# Nanobody substitutions against a DNA ligase BRCT domain

The target is the BRCT domain of DNA ligase 1 from Opitutus terrae.

Target sequence: NSGSALAGKTFVLTGTLPTLTRDEATAQIEAAGGKVSSGVSKKTSYVLAGEEAGSKLEKARALAVPVIDEAEFLRLLSGG

Starting nanobody, numbered sequentially along the chain: EVQLVESGGGLVQPGGSLTLSCAASGFTSSNAVMAWYRQAPGKKRELVAYILNEHIIGYMKSVKGRFTISRDNAKNSVYLQMNSLRAEDTAVYYCAAMLGPDYPTYWGQGTLVTVSS

Computed backbone of the complex, before any changes:
């Protein structure tokens, strides 16, 4: 029921999320049909940022890529 | 109308246990991400645990292994089993519901948990 919520969306992970490791976040994104990439590009849908996020935030701003936190990510996963 | 009503808070000694409950109405909770947040005095509200389904469950690091989030679809309710409680777990605990990217996060009124000797 969540297998396509993120279809067509590419995420970049940065920083330390409150509840998820990078591997767990990747698994949840992929289970919902999304993809994770290592670098921010103009094709990136979202940067999912935790604490101590670094240079990827600056690149997200430069490319106008939305930056979201874990709560916003959970809202993207939800829906019925 | 969306409503979330928490219960189960109270005073407990360190090492003790409590079960928090969140009764949901106005939506089917099994289609939502249900979460528990907490806010201690002087601190930001922080995500404690969430559940969407059996594959998508998360916990903050300090509570992994001690807290368990669960859902009872027949009662449209979400629970937080809190074991091995510590003083730092003292906070107002809020139930939250996320119904999709086009909806705001919905919040309950909160239930106070105090862990004290």

Every structure and binding outcome here is predicted from modelled complexes, not measured.

## 1. Y59D+G100F

After Y59D+G100F, how well is the nanobody expected to bind?

Result: Probably less well than the starting design, which remains the current lead. In CDR2, Y59 only grazes target P18 and T19, while G100 in CDR3 makes a backbone hydrogen bond to target S78. The mutant cannot be placed reliably on the target, so contacts do not explain the decline.

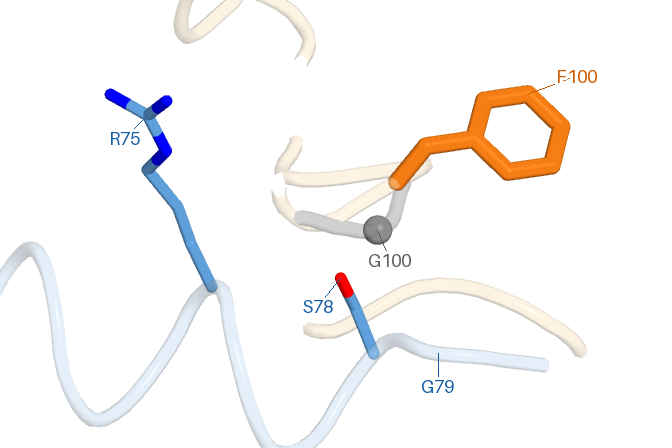
G100F beside target R75, S78 and G79, with the old side chain gray, the new one orange and target residues blue. These views use one predicted model apiece and draw its polar contacts as dashes; the text follows the consensus of the predictions, so the two can differ.

## 2. M98P

How does M98P compare with the current lead?

Result: It is predicted to outperform the lead and replaces it. Like methionine, this CDR3 proline rests against target L74 and R75 and has a backbone hydrogen bond to S78. Binder G100 loses its bond to S78, but binder N31 and V33 gain backbone hydrogen bonds to target G79 and S78 respectively, and binder I56 reaches target A31. Proline's constrained backbone may help seat the loop.

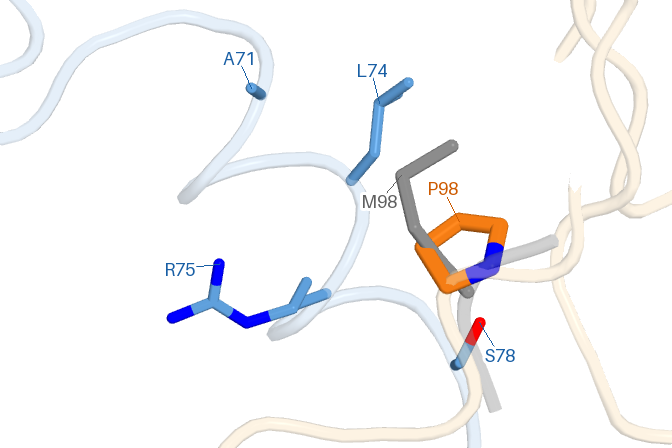
M98P with target A71, L74, R75 and S78.

## 3. I56L+P98D

Would I56L+P98D hurt the binder's grip?

Result: Yes, predicted binding is much weaker. The lead's I56, in CDR2, touches target Q28, A31 and L77, and its P98 lies against target L74 and R75. No dependable complex emerges for the mutant. A charge beside nonpolar L74 could be costly, but so could reshaping position 56.

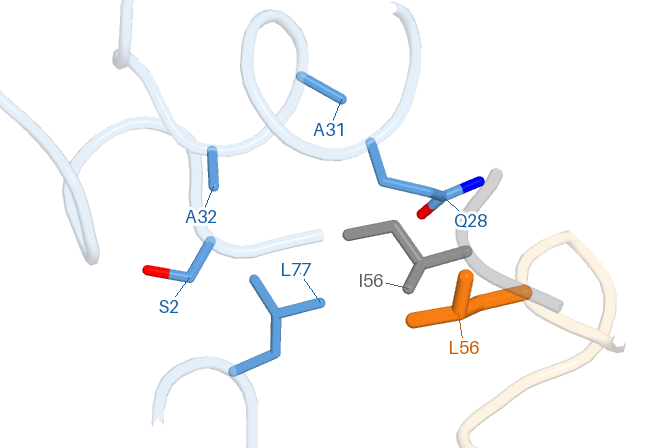
I56L with target Q28, A31, A32 and L77.

## 4. V33L+I56N

What is V33L+I56N likely to do to binding?

Result: It is expected to diminish it greatly. V33 in CDR1 sits against target L74, L77 and S78, sharing L77 with binder I56. Leucine may crowd this spot, and asparagine brings polarity to a largely nonpolar patch. The mutant's placement is too uncertain to confirm either idea.

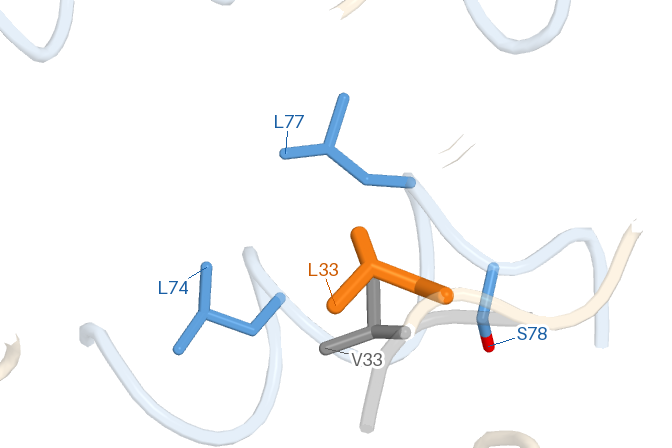
V33L with target L74, L77 and S78.

## 5. V33P+L52I

Does V33P+L52I favour binding or disfavour it?

Result: It strongly disfavours it in the prediction. Binder V33 and L52, in CDR2, both touch target L77 in the lead. Proline has no amide hydrogen and might disturb the backbone bond from position 33 to target S78, though there is no trustworthy bound structure to check.

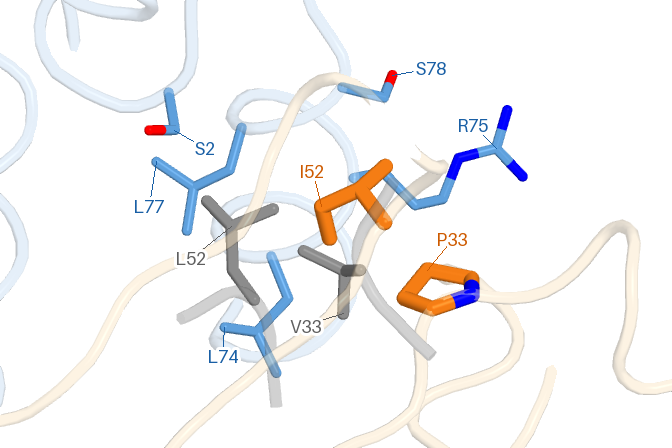
V33P+L52I with target S2, L74, L77 and S78.

## 6. I56T+Y103E

After I56T+Y103E, how well is the nanobody expected to bind?

Result: Probably better, and this becomes the current lead. In CDR3, E103 makes a backbone hydrogen bond to target R75, which tyrosine only brushes, and its negative charge may suit that arginine. The smaller T56 keeps target Q28 but gives up A31 and L77.

Binder Y50 shifts its packing from target Q28 to L20, and binder Y59 pairs backbones with target T19. Binder N31 and L52 lose their contacts with target G79 and L77. Neither substitution can take the credit alone.

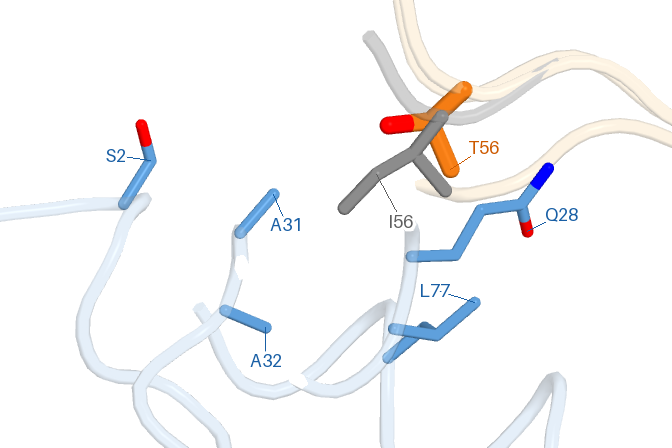
I56T with target Q28, A31, A32 and L77.

## 7. T56I+P98V

How does T56I+P98V measure up to the current lead?

Result: It is predicted to fall far short. I56 recovers target A31 and L77, but V98 loses target L74. Among other shifts, binder L47 also leaves L74 and binder V33 loses its bond to target S78. Since an earlier lead carries I56, removing proline is a plausible cause, though it is not isolated.

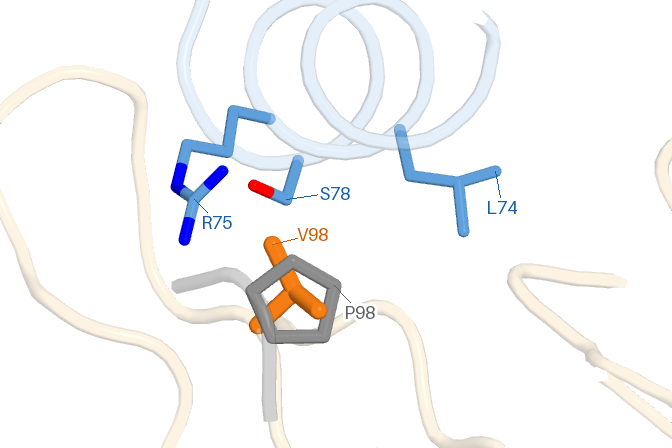
P98V with target L74, R75 and S78.

## 8. T28N+T56F

Would T28N+T56F loosen the binder's hold?

Result: No, it is predicted to improve it, and both substitutions enter the current lead. Where T56 touches only target Q28, F56 spans Q28, A31, A32 and L77. Small alanines on a helix plausibly leave room for a flat, nonpolar ring. Binder position 28, in CDR1, has no consistent target contact before or after, so its contribution is unclear.

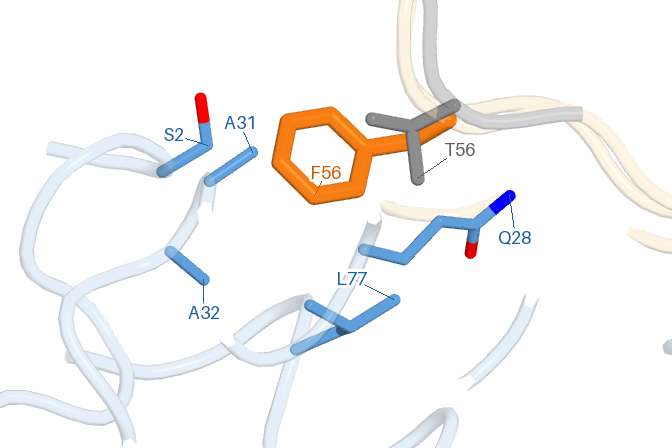
T56F with target Q28, A31, A32 and L77.

## 9. Y59F+L99I

What is Y59F+L99I likely to do to binding?

Result: Little or nothing is predicted to change, and the current lead stays. Binder position 59 bonds to target T19 backbone to backbone, which needs no tyrosine hydroxyl. At CDR3 position 99, either side chain merely skims target S78 and G79.

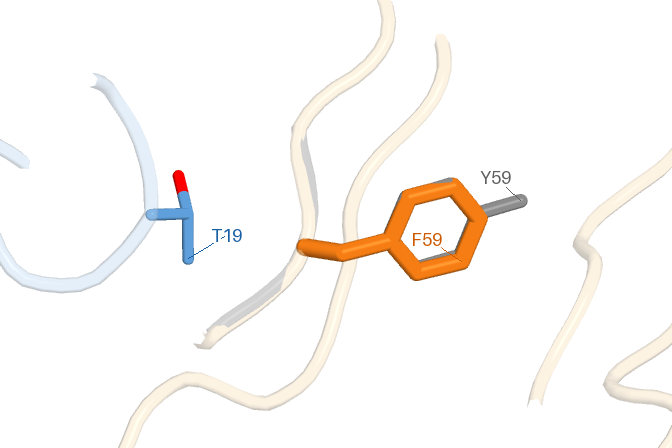
Y59F with target T19.

## 10. G58N

Does G58N favour binding or disfavour it?

Result: It heavily disfavours predicted binding. G58 in CDR2 scarcely meets target T19 and L20, whereas asparagine presses on both and hydrogen-bonds to target E24 and the T19 backbone. However, binder Y50 moves its packing from target L20 to Q28, and binder I57 loses its backbone bond to Q28. The added side chain seems to unsettle more useful contacts.

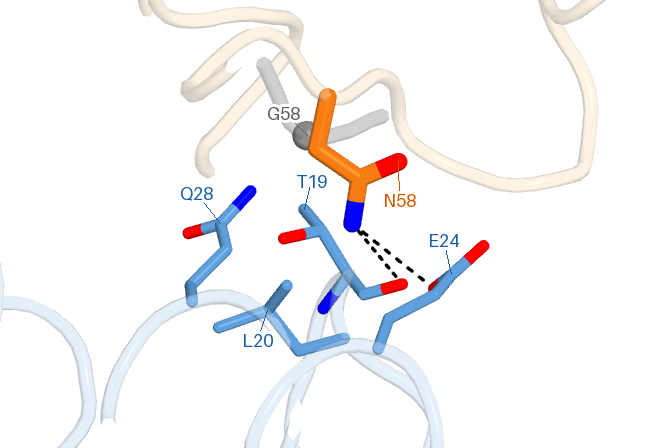
G58N with target T19, L20, E24 and Q28.

## 11. P98E

After P98E, how well is the nanobody expected to bind?

Result: Probably less well than the current lead. Glutamate keeps proline's contacts and adds a salt bridge to target R75. Yet binder V33 loses its bond to target S78, binder L47 leaves target L74, and binder G100 switches its backbone bond from target R75 to S78. Proline's effect on its surroundings apparently outweighs the charge pair.

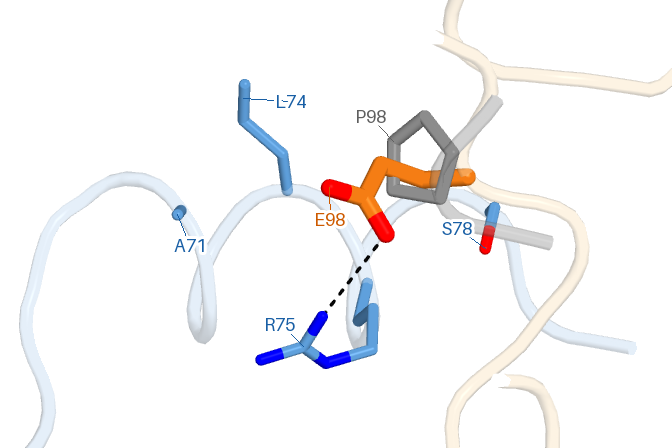
P98E with target A71, L74, R75 and S78.

## 12. L99I+P104S

How does L99I+P104S compare with the current lead?

Result: It is predicted to underperform by a wide margin. Both CDR3 positions stay at the fringe of the interface, but binder P98 comes away from target L74 and R75, and binder L52 from target S2. Binder T105 gains a hydrogen bond to R75. As L99I appears tolerated in mutant 9, the more flexible serine may be letting the loop shift.

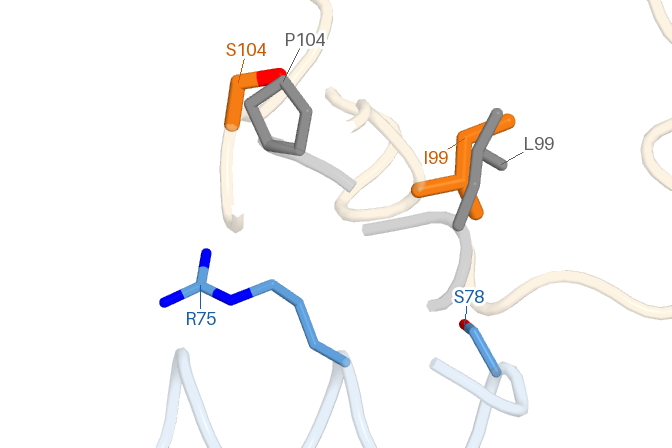
L99I+P104S with target R75 and S78.

## 13. G100Y

Would G100Y hurt the binder's grip?

Result: Yes, it is expected to weaken binding. Tyrosine reaches the target's terminal G80, but binder positions 100 and 101 both lose backbone hydrogen bonds to target R75. Glycine may permit a turn that a bulky residue cannot easily adopt.

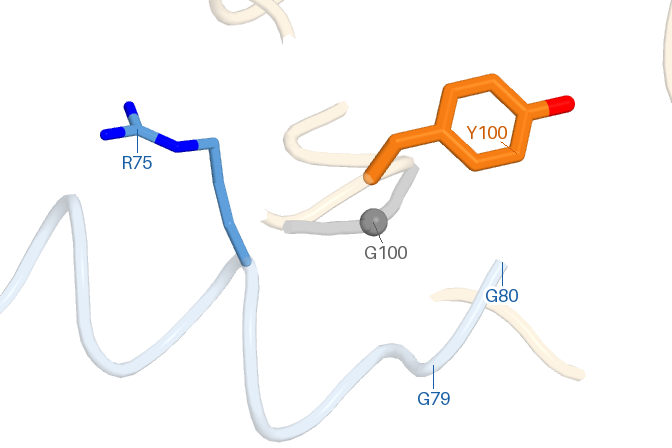
G100Y with target R75, G79 and G80.

## 14. V33I+F56W

What is V33I+F56W likely to do to binding?

Result: It is predicted to diminish it sharply. I33 keeps target L74 and L77 but loses both packing and hydrogen bonding with S78. W56 keeps target Q28 and A31 but loses A32 and L77. Backbone bonds from binder I57 and G100 also disappear, although binder P101 gains target G79. Either enlarged side chain may be too big to seat well.

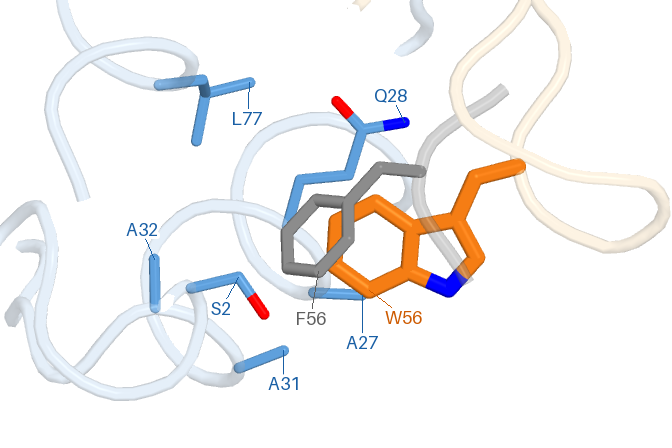
F56W with target Q28, A31, A32 and L77.

## 15. I57T

Does I57T favour binding or disfavour it?

Result: It disfavours it in the model. This CDR2 position retains its backbone hydrogen bond to target Q28, but its neighbour F56 slips off target A32 and L77. Isoleucine may therefore help position the ring.

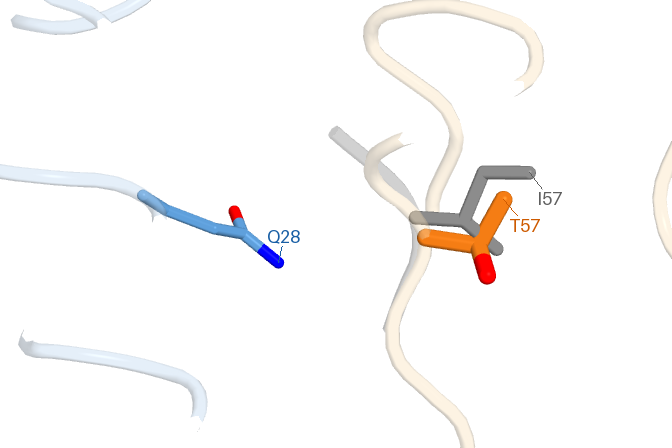
I57T with target Q28.

## 16. F56L

After F56L, how well is the nanobody expected to bind?

Result: Probably far less well. Leucine holds only target Q28, giving up A31, A32 and L77. This single substitution isolates the value of phenylalanine in the current lead and suggests that shape and reach matter beyond being nonpolar.

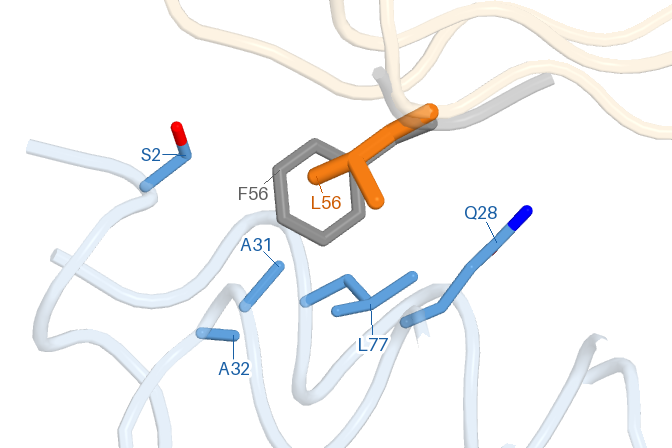
F56L with target Q28, A31, A32 and L77.

## 17. F56H+P101D

How does F56H+P101D fare against the current lead?

Result: It is predicted to underperform. H56 touches target Q28, A31 and L77 and hydrogen-bonds to the Q28 backbone, but misses A32. In CDR3, D101 preserves proline's backbone bond to target R75 and its packing against L76. Binder Y50 loses target L20. A smaller, more polar ring or a looser loop could be responsible.

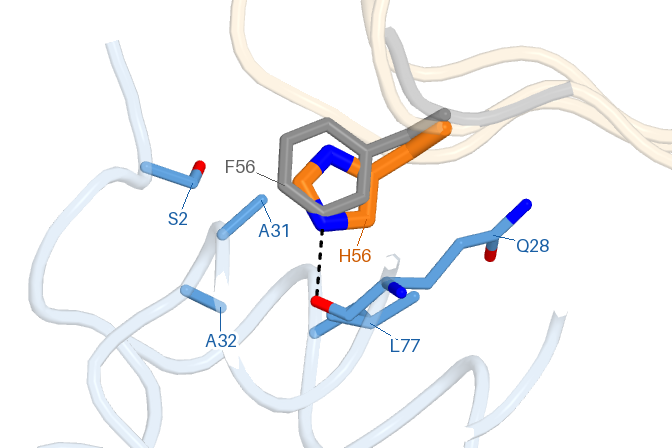
F56H with target Q28, A31, A32 and L77.

## 18. D102Y

Would D102Y loosen the binder's hold?

Result: No, predicted binding holds about steady, and the current lead is retained. D102 in CDR3 only brushes target R75, and tyrosine finds no lasting partner, so this side chain appears to contribute little.

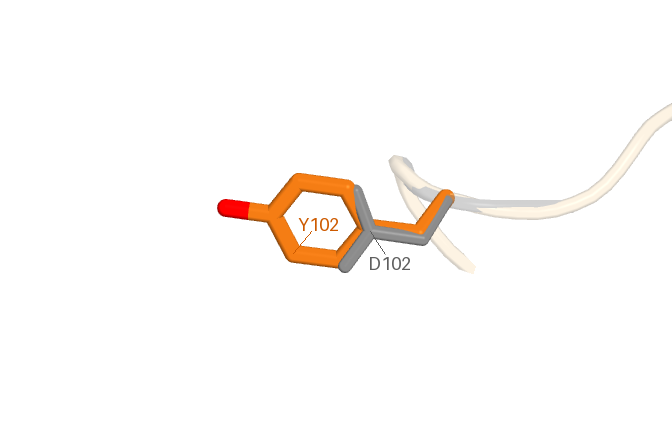
D102Y, with no target residue near enough to draw.

## 19. Y50F+I57L

What is Y50F+I57L likely to do to binding?

Result: It is expected to diminish it. In CDR2, F50 still lies against target L20 and L74, but without the hydroxyl it loses the hydrogen bond to Q28. Binder L57 keeps its backbone bond to target Q28. The missing hydroxyl is a reasonable explanation, although mutant 15 shows that the side chain at 57 can matter too.

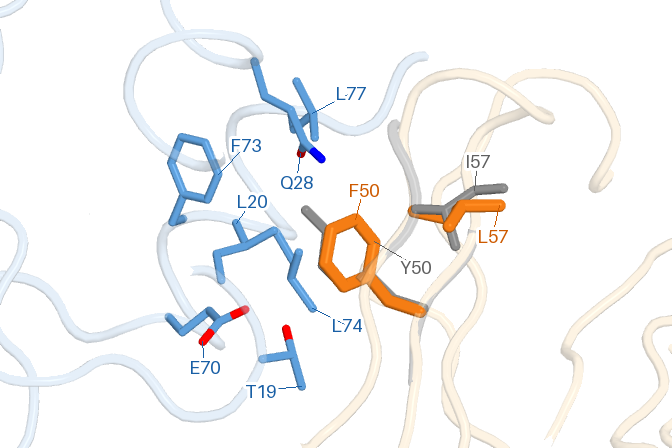
Y50F+I57L with target T19, L20, Q28 and L74.

## What this target wants from a binder

The best design overall is mutant 8, which carries T28N+I56F+M98P+Y103E relative to the start and is predicted to bind far better than that design.

Final sequence: EVQLVESGGGLVQPGGSLTLSCAASGFNSSNAVMAWYRQAPGKKRELVAYILNEHFIGYMKSVKGRFTISRDNAKNSVYLQMNSLRAEDTAVYYCAAPLGPDEPTYWGQGTLVTVSS

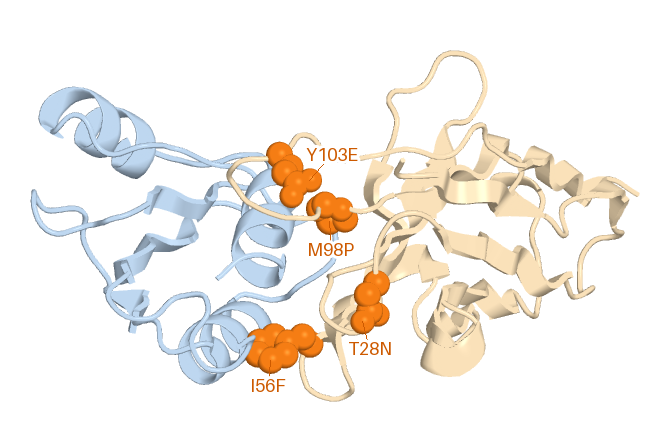
The final complex, with the target pale blue, the binder pale orange and side chains that differ from the start as orange spheres.

The predictions favour close nonpolar packing against the target's helices. Binder V33, Y50, P98 and framework residue L47 gather around target L74, while binder F56 covers target Q28, A31, A32 and L77. Phenylalanine at 56 and proline at 98 have the clearest support from single substitutions. Compact valine at 33 and hydroxyl-bearing tyrosine at 50 also look preferable, though only paired substitutions test them.

Around this core, the modelled interface relies largely on backbone hydrogen bonds: binder I57 to target Q28, Y59 to target T19, V33 and P98 to target S78, and G100, P101 and E103 to target R75. Framework K64 adds a salt bridge to target E24. The predictions favour keeping the residues that seem to shape the binder's loops, namely glycine at 58 and 100, isoleucine at 57 and perhaps proline at 104. Binder position 102 looks more permissive, as do conservative changes at 59 and 99.

They argue against adding side chains at those glycines, shrinking the ring at 56 or, less certainly, enlarging 33 and 56. They also disfavour gaining a hydrogen bond or salt bridge at the expense of neighbouring packing and backbone contacts.